Biochemist: The target is an Apea-like HEPN domain-containing protein: MSDPIDVFSSYWRGFNNLFSSVGQGQERDLIKSYLGVNISPEQAQEVLDKNATEIDYLLSQPVIDMRGNGKDTLPNIDAFQGAADTKAKLSELFMVIYQVRCNLEHGQKSPTSDRDVRLCACAAPIVSYVLERNA

The starting minibinder is: NSANLSLSDLSPAELEEQRKVLIDVGKSMAERMGKGGVSDDAIEKVVDEFFKKNVYLNFNKLFYLFIVKIIKFLKQ

A model of the two together, with the target as the first chain:
Amino acid sequence: MSDPIDVFSSYWRGFNNLFSSVGQGQERDLIKSYLGVNISPEQAQEVLDKNATEIDYLLSQPVIDMRGNGKDTLPNIDAFQGAADTKAKLSELFMVIYQVRCNLEHGQKSPTSDRDVRLCACAAPIVSYVLERNA
Amino acid sequence: NSANLSLSDLSPAELEEQRKVLIDVGKSMAERMGKGGVSDDAIEKVVDEFFKKNVYLNFNKLFYLFIVKIIKFLKQ
């Protein structure tokens, strides 16, 4: 069985290659810009529909920033739920996924929690959709 | 830092670990694309060939190019 964290991390590295080519600046801004240009409203709706269970899990509980700065993904969850525009929903979803990635990168090399595994398993197909559209 | 690493920076044990990771990525992609008929051995050969040719790429580019390569392989 594939390790969900390794699969997600690999997909994210591939996605990083795409959004980093947009320009210079903060990664959150580059991600939003990339999605805004390269994912149609119809494609955004498709990914939201096909991954509803995964999205429910990703948004069910805030992902706390492991750097201990008092931040978490609650604002992104609220914005996702309040947005009428599917591309805005997709952008907020990717801000949640980005926090999952950041926590893995900063959180250490120790054994992962069951929650980390499941977050990655839920995020991987969503990131893969973007990679598949650009292949 | 790990974001700037390439295969050329890795020990033999680390290389084997990365080889296993790419095989897992390929298997996961095959499953996702409904290509369960593609053998594990075929995926391993793609990974081994890819490793030989791409020793100096930074990891973000390495993983992107591998993902593109495996998708194209699976679509054949």
């Amino acid at each position: 069985m594939s390790d969900p964290i390794d699969v997600f991390s690999s997909y994210w590295r591939g996605f990083n290659n795409l959004f980093s080519s947009v320009g210079q600046g903060q990664e959150r801004d580059l991600i939003k810009s990339y999605l805004g240009v390269n994912i149609s409203p119809e494609q955004a709706q498709e990914v939201l529909d096909k991954n509803a269970t995964e999205i429910d899990y990703l948004l069910s509980q805030p992902v706390i920033d492991m750097r201990g700065n008092g931040k978490d993904t609650l604002p992104n969850i609220d914005a996702f739920q309040g947005a009428a525009d599917t591309k805005a929903k997709l952008s907020e979803l990717f801000m949640v996924i980005y926090q999952v990635r950041c926590n893995l990168e900063h959180g250490q090399k120790s054994p992962t929690s069951d929650r980390d595994v499941r977050l990655c398993a839920c995020a991987a197909p969503i990131v893969s959709y973007v990679l598949e559209r650009n292949a | 830092n790990s974001a700037n690493l390439s295969l050329s920076d890795l020990s033999p044990a680390e290389l084997e670990e990365q080889r296993k990771v790419l095989i897992d990525v390929g298997k996961s992609m095959a499953e996702r694309m409904g290509k369960g008929g593609v053998s594990d051995d075929a995926i391993e050969k793609v990974v081994d060939e890819f490793f030989k040719k791409n020793v100096y790429l930074n990891f973000n580019k390495l993983f992107y190019l591998f993902i593109v390569k495996i998708i194209k392989f699976l679509k054949q």

Structural biologist: All structures and outcomes here are computed predictions, not measurements.

Biochemist: Suppose I claim R32→F + F59→L + F63→M improves the starting binder. Do you agree?

Structural biologist: I disagree; predicted binding is far worse. Binder R32 has a salt bridge to target E132, which phenylalanine cannot make, while F63 rests on target S10 and R13 and F59 grazes R13. The variant has no reliable placement, so its contacts are unknown.

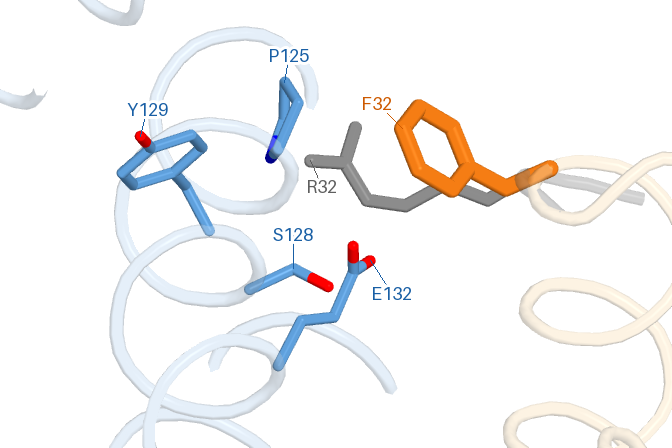
R32→F near target P125, S128 and E132, with the old side chain gray, the new one orange and target residues blue. Here and below, any dashes link polar atoms that lie close in one sampled model; the text counts only contacts that most of the models share.

Biochemist: Does S2→Y + D24→R + K61→Y tighten or loosen the complex?

Structural biologist: It loosens the modelled complex. Binder S2 and K61 make little contact, and D24 lies near the similarly charged target D6. Arginine might seem suitable there, but the variant's position is too uncertain to explain the decline.

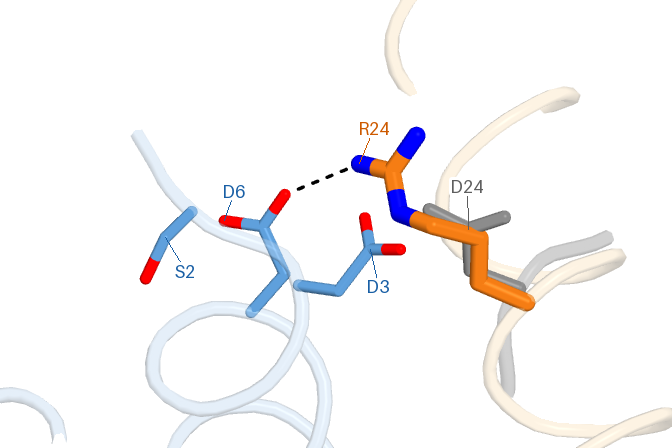
D24→R near target S2, D3 and D6.

Biochemist: Does E17→K + R32→Q bring stronger binding?

Structural biologist: Yes, stronger binding is predicted, and this becomes the parent sequence for subsequent changes. Binder Q32 hydrogen-bonds to target S128 and E132, giving up the salt bridge, and binder S28 loses its bond to target Y11. Position 17 has no steady contact either way, so the contacts don't explain the gain.

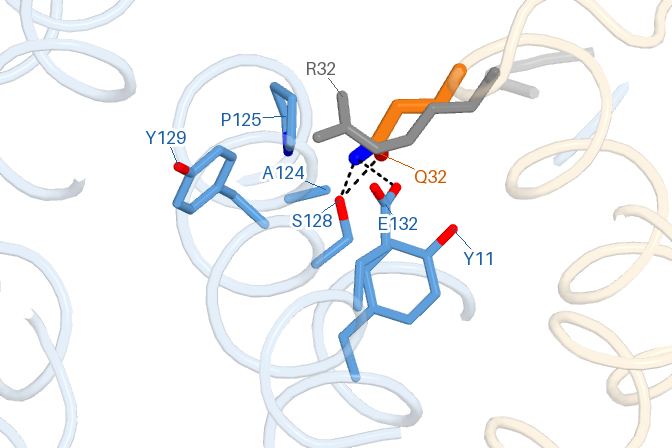
R32→Q near target P125, S128 and E132.

Biochemist: Is F63→K + Y64→R + I71→M a stronger binder than the parent sequence?

Structural biologist: No, it is predicted to be far weaker, with no dependable pose. In the parent, F63 meets target S10 and R13, Y64 covers target G14, N17 and L18, and I71 meets target E132 and A135. Swapping aromatic rings for positive charges near R13 may spoil that packing.

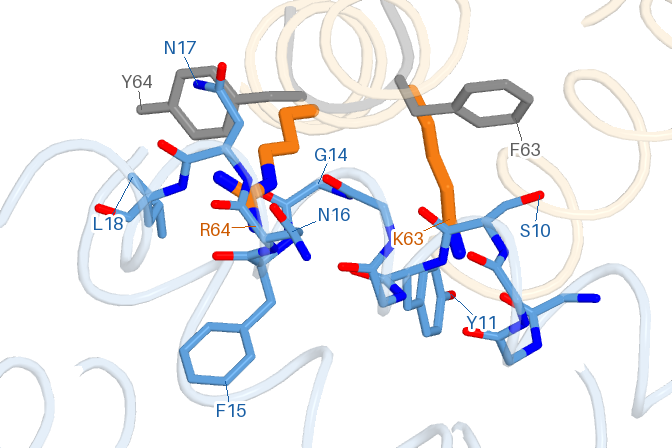
F63→K + Y64→R near target S10, R13, G14, N17 and L18.

Biochemist: Is S8→A + Q32→R + I71→K favourable?

Structural biologist: Yes, the predicted gain is large, and all three carry forward. Binder R32 regains its salt bridge to target E132 and hydrogen-bonds to Y11. K71 replaces isoleucine's packing with hydrogen bonds to the backbone of target E132 and A135, where a helix end plausibly offers free oxygens. Binder position 8 still makes no steady contact, while K17 now reaches target D6.

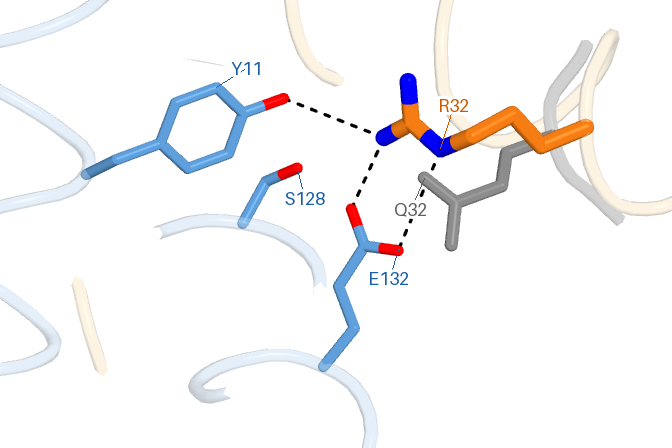
Q32→R near target Y11, S128 and E132.

Biochemist: Should I expect Q18→S + D24→H to boost binding?

Structural biologist: No, expect a steep decline. Binder Q18 only brushes target S10 and R13, but D24 hydrogen-bonds to both the backbone and side chain of target S2. Histidine may not reproduce that, though the variant cannot be placed reliably.

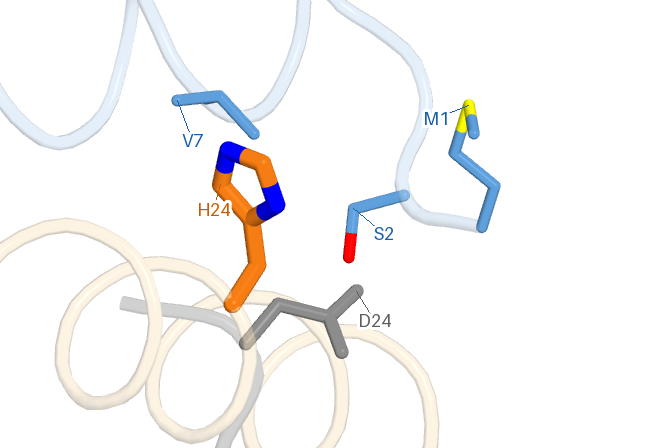
D24→H near target M1, S2 and V7.

Biochemist: Say I claim S2→E + L22→Y + F63→Q beats the parent sequence. Do you agree?

Structural biologist: I agree; predicted binding improves, making this the parent sequence. Binder E2 forms salt bridges with target R13 and R101, which serine only grazed. Q63 keeps phenylalanine's packing on target S10 and G14 and adds hydrogen bonds to both, while Y22 newly brushes S10. The polar contacts probably help, but no change is isolated.

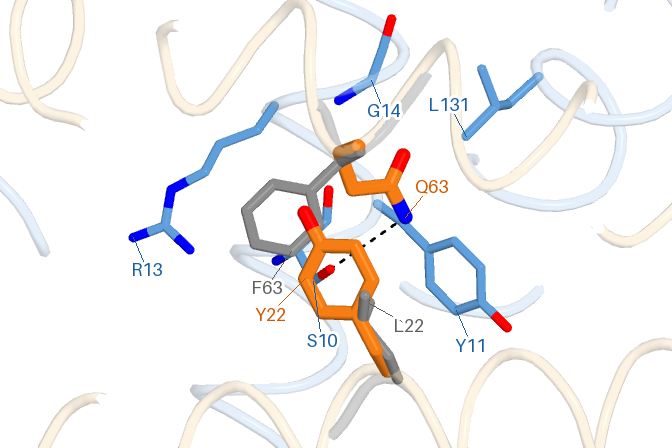
L22→Y + F63→Q near target S10, R13 and G14.

Biochemist: Does E2→Q + K17→Y + M29→S tighten or loosen the complex?

Structural biologist: It greatly loosens the modelled complex. Binder Q2 loses the salt bridges to target R13 and R101, and Y17 trades a salt bridge with target D6 for a hydrogen bond. S29 hydrogen-bonds to target Y11 and E132, replacing methionine's packing on E132. The new bonds apparently cannot offset these losses.

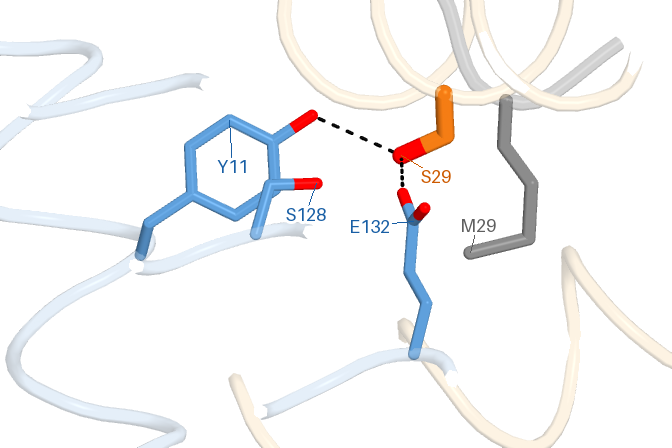
M29→S near target Y11, S128 and E132.

Biochemist: Does R32→A + N60→G strengthen binding?

Structural biologist: No, predicted binding weakens sharply. Binder A32 gives up the bonds to target Y11 and E132. G60, lacking a side chain, loses asparagine's hydrogen bond to target N16 and most of its packing. Glycine may also destabilize the binder's helix.

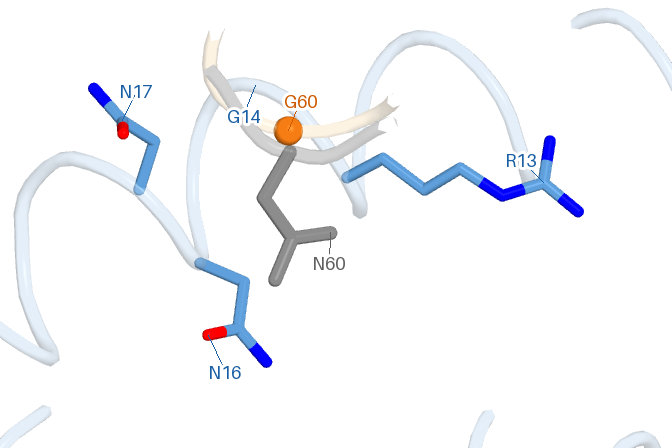
N60→G near target R13, N16 and N17.

Biochemist: Is E2→S + K17→N + R32→Q stronger than the parent sequence?

Structural biologist: No, it is modelled as weaker. Binder S2 makes no steady contact, N17 hydrogen-bonds to target D6, and Q32 to target S128. All three positions lose their salt bridges, suggesting that charge pairing matters collectively.

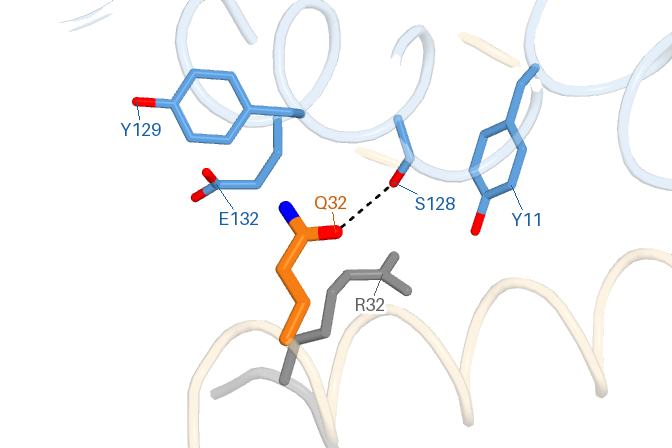
R32→Q near target Y11, S128 and E132.

Biochemist: Would E2→D + V21→T + Q63→I be favourable?

Structural biologist: No, the prediction is strongly unfavourable. Binder D2 keeps the charge but loses the salt bridges, probably because it is shorter. I63 still lies against target S10 and R13 but lacks glutamine's hydrogen bonds. T21 retains valine's contacts and adds target V7.

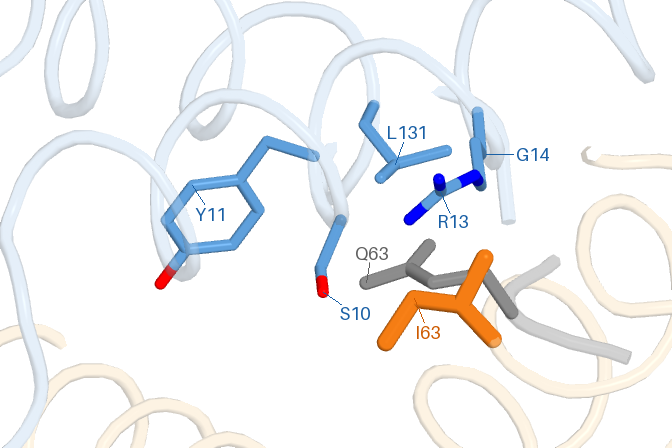
Q63→I near target S10, R13 and G14.

Biochemist: Should I expect a boost from N60→E + K71→M?

Structural biologist: No, expect a large drop. The variant has no trustworthy pose, but neither new side chain can donate hydrogen bonds. That may cost the parent's links from N60 to target N16 and from K71 to the target backbone.

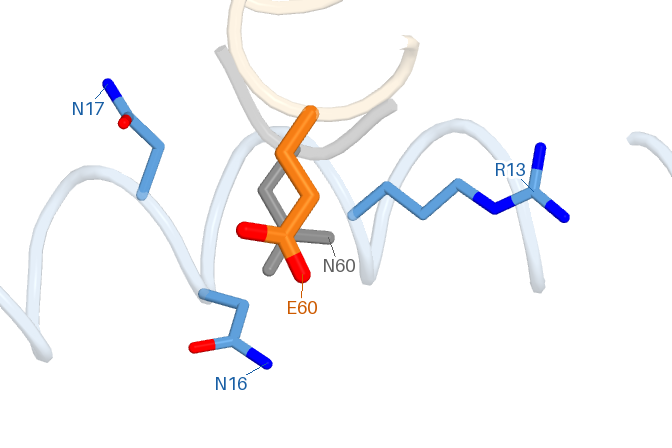
N60→E near target R13, N16 and N17.

Biochemist: Take the claim that E2→D + Y22→F + Y64→I binds better. Agree or disagree?

Structural biologist: Disagree; it is predicted to bind far worse. Binder D2 again misses target R13 and R101, while F22 grazes target S10 as tyrosine does. I64 keeps contact with target N17, L18 and A135 and adds L131. The lost salt bridges are a likely cause, though removing the ring at 64 could contribute.

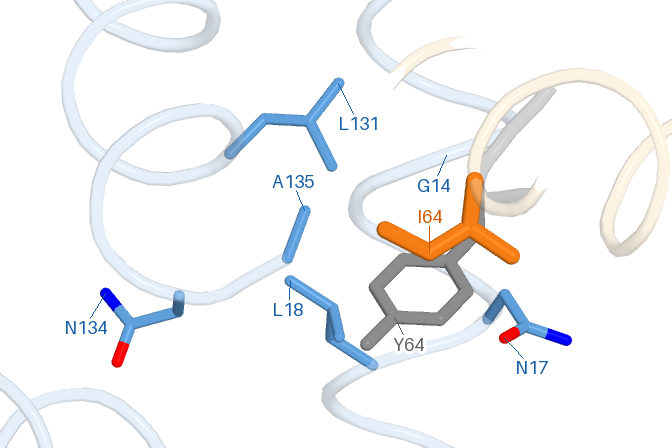
Y64→I near target N17, L18, L131 and A135.

Biochemist: Does V21→K + N60→Q tighten or loosen the complex?

Structural biologist: It loosens the modelled complex considerably, leaving the pose uncertain. In the parent, V21 sits against target D6, and N60 against target R13, N16 and N17. Longer side chains may not fit one or both sites.

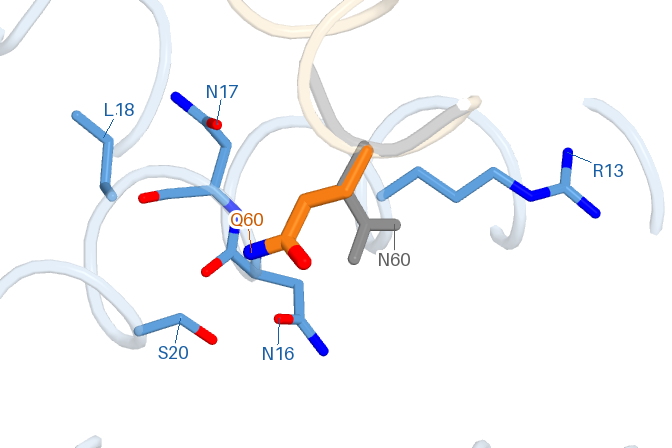
N60→Q near target R13, N16 and N17.

Biochemist: Does K20→I + F59→I give stronger binding?

Structural biologist: No, predicted binding roughly matches the parent sequence, which stays. Binder positions 20 and 21 lose their backbone hydrogen bonds to target S2, while I59 presses against target R13, which phenylalanine only skims. These effects may cancel.

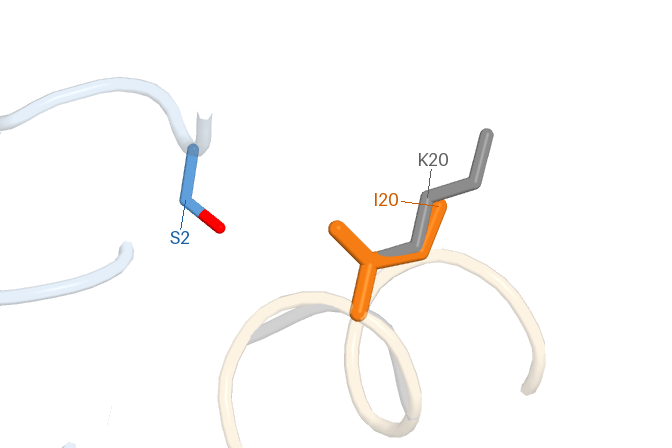
K20→I near target S2.

Biochemist: Is K20→Q + Q63→M + I67→L a stronger binder?

Structural biologist: No, it is computed to be much weaker. Binder Q20 keeps the backbone bond to target S2, but M63 loses the hydrogen bonds to target S10 and G14, and L67 loses contact with target A135. Binder R32 also shifts its hydrogen bond from target Y11 to S128. Losing glutamine's polar tip at 63 may again matter.

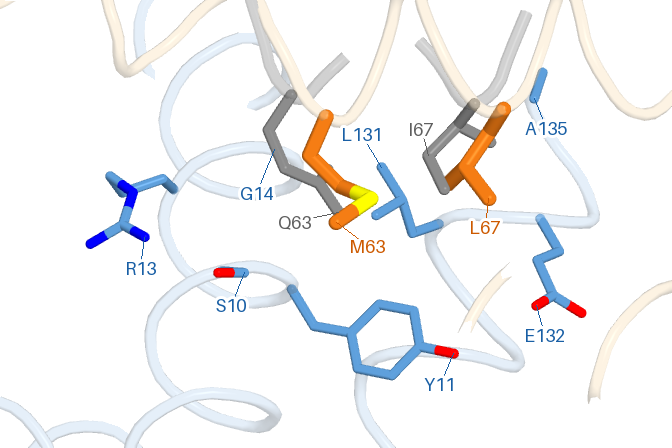
Q63→M + I67→L near target S10, G14, L131, E132 and A135.

Biochemist: Which design is best overall?

Structural biologist: The seventh trial's, predicted to bind far better than the start, with a confidently modelled interface. It carries S2→E + S8→A + E17→K + L22→Y + F63→Q + I71→K.

Its sequence is: NEANLSLADLSPAELEKQRKVYIDVGKSMAERMGKGGVSDDAIEKVVDEFFKKNVYLNFNKLQYLFIVKIKKFLKQ

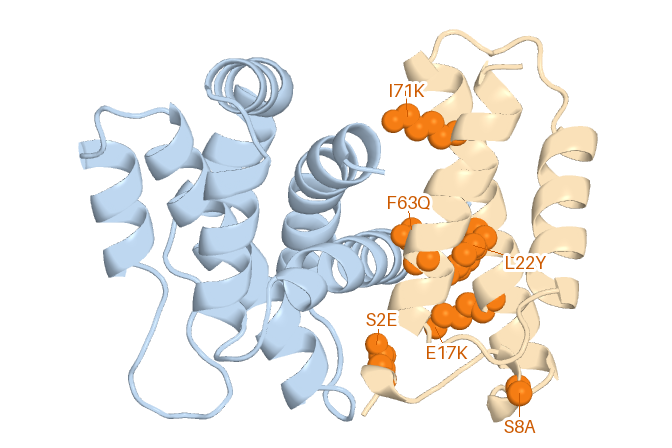
The final complex, with the target pale blue, the binder pale orange and side chains differing from the start as orange spheres.

Biochemist: What does this target want from a binder?

Structural biologist: The changes come in groups, so individual roles are inferred. The predictions favour long, charged binder side chains: E2 for target R13 and R101, K17 for target D6, R32 for target E132, and K71 for the backbone at the target's C-terminus. They also favour hydrogen bonds from binder D24 to target S2, N60 to target N16, and Q63 to target S10 and G14. Binder V21, V25, M29, Y64 and I67 supply nonpolar and aromatic packing.

They argue against shortening or neutralizing binder E2, replacing D24 or N60, exchanging Q63 for a nonpolar residue, or putting positive charges at 63 and 64 together.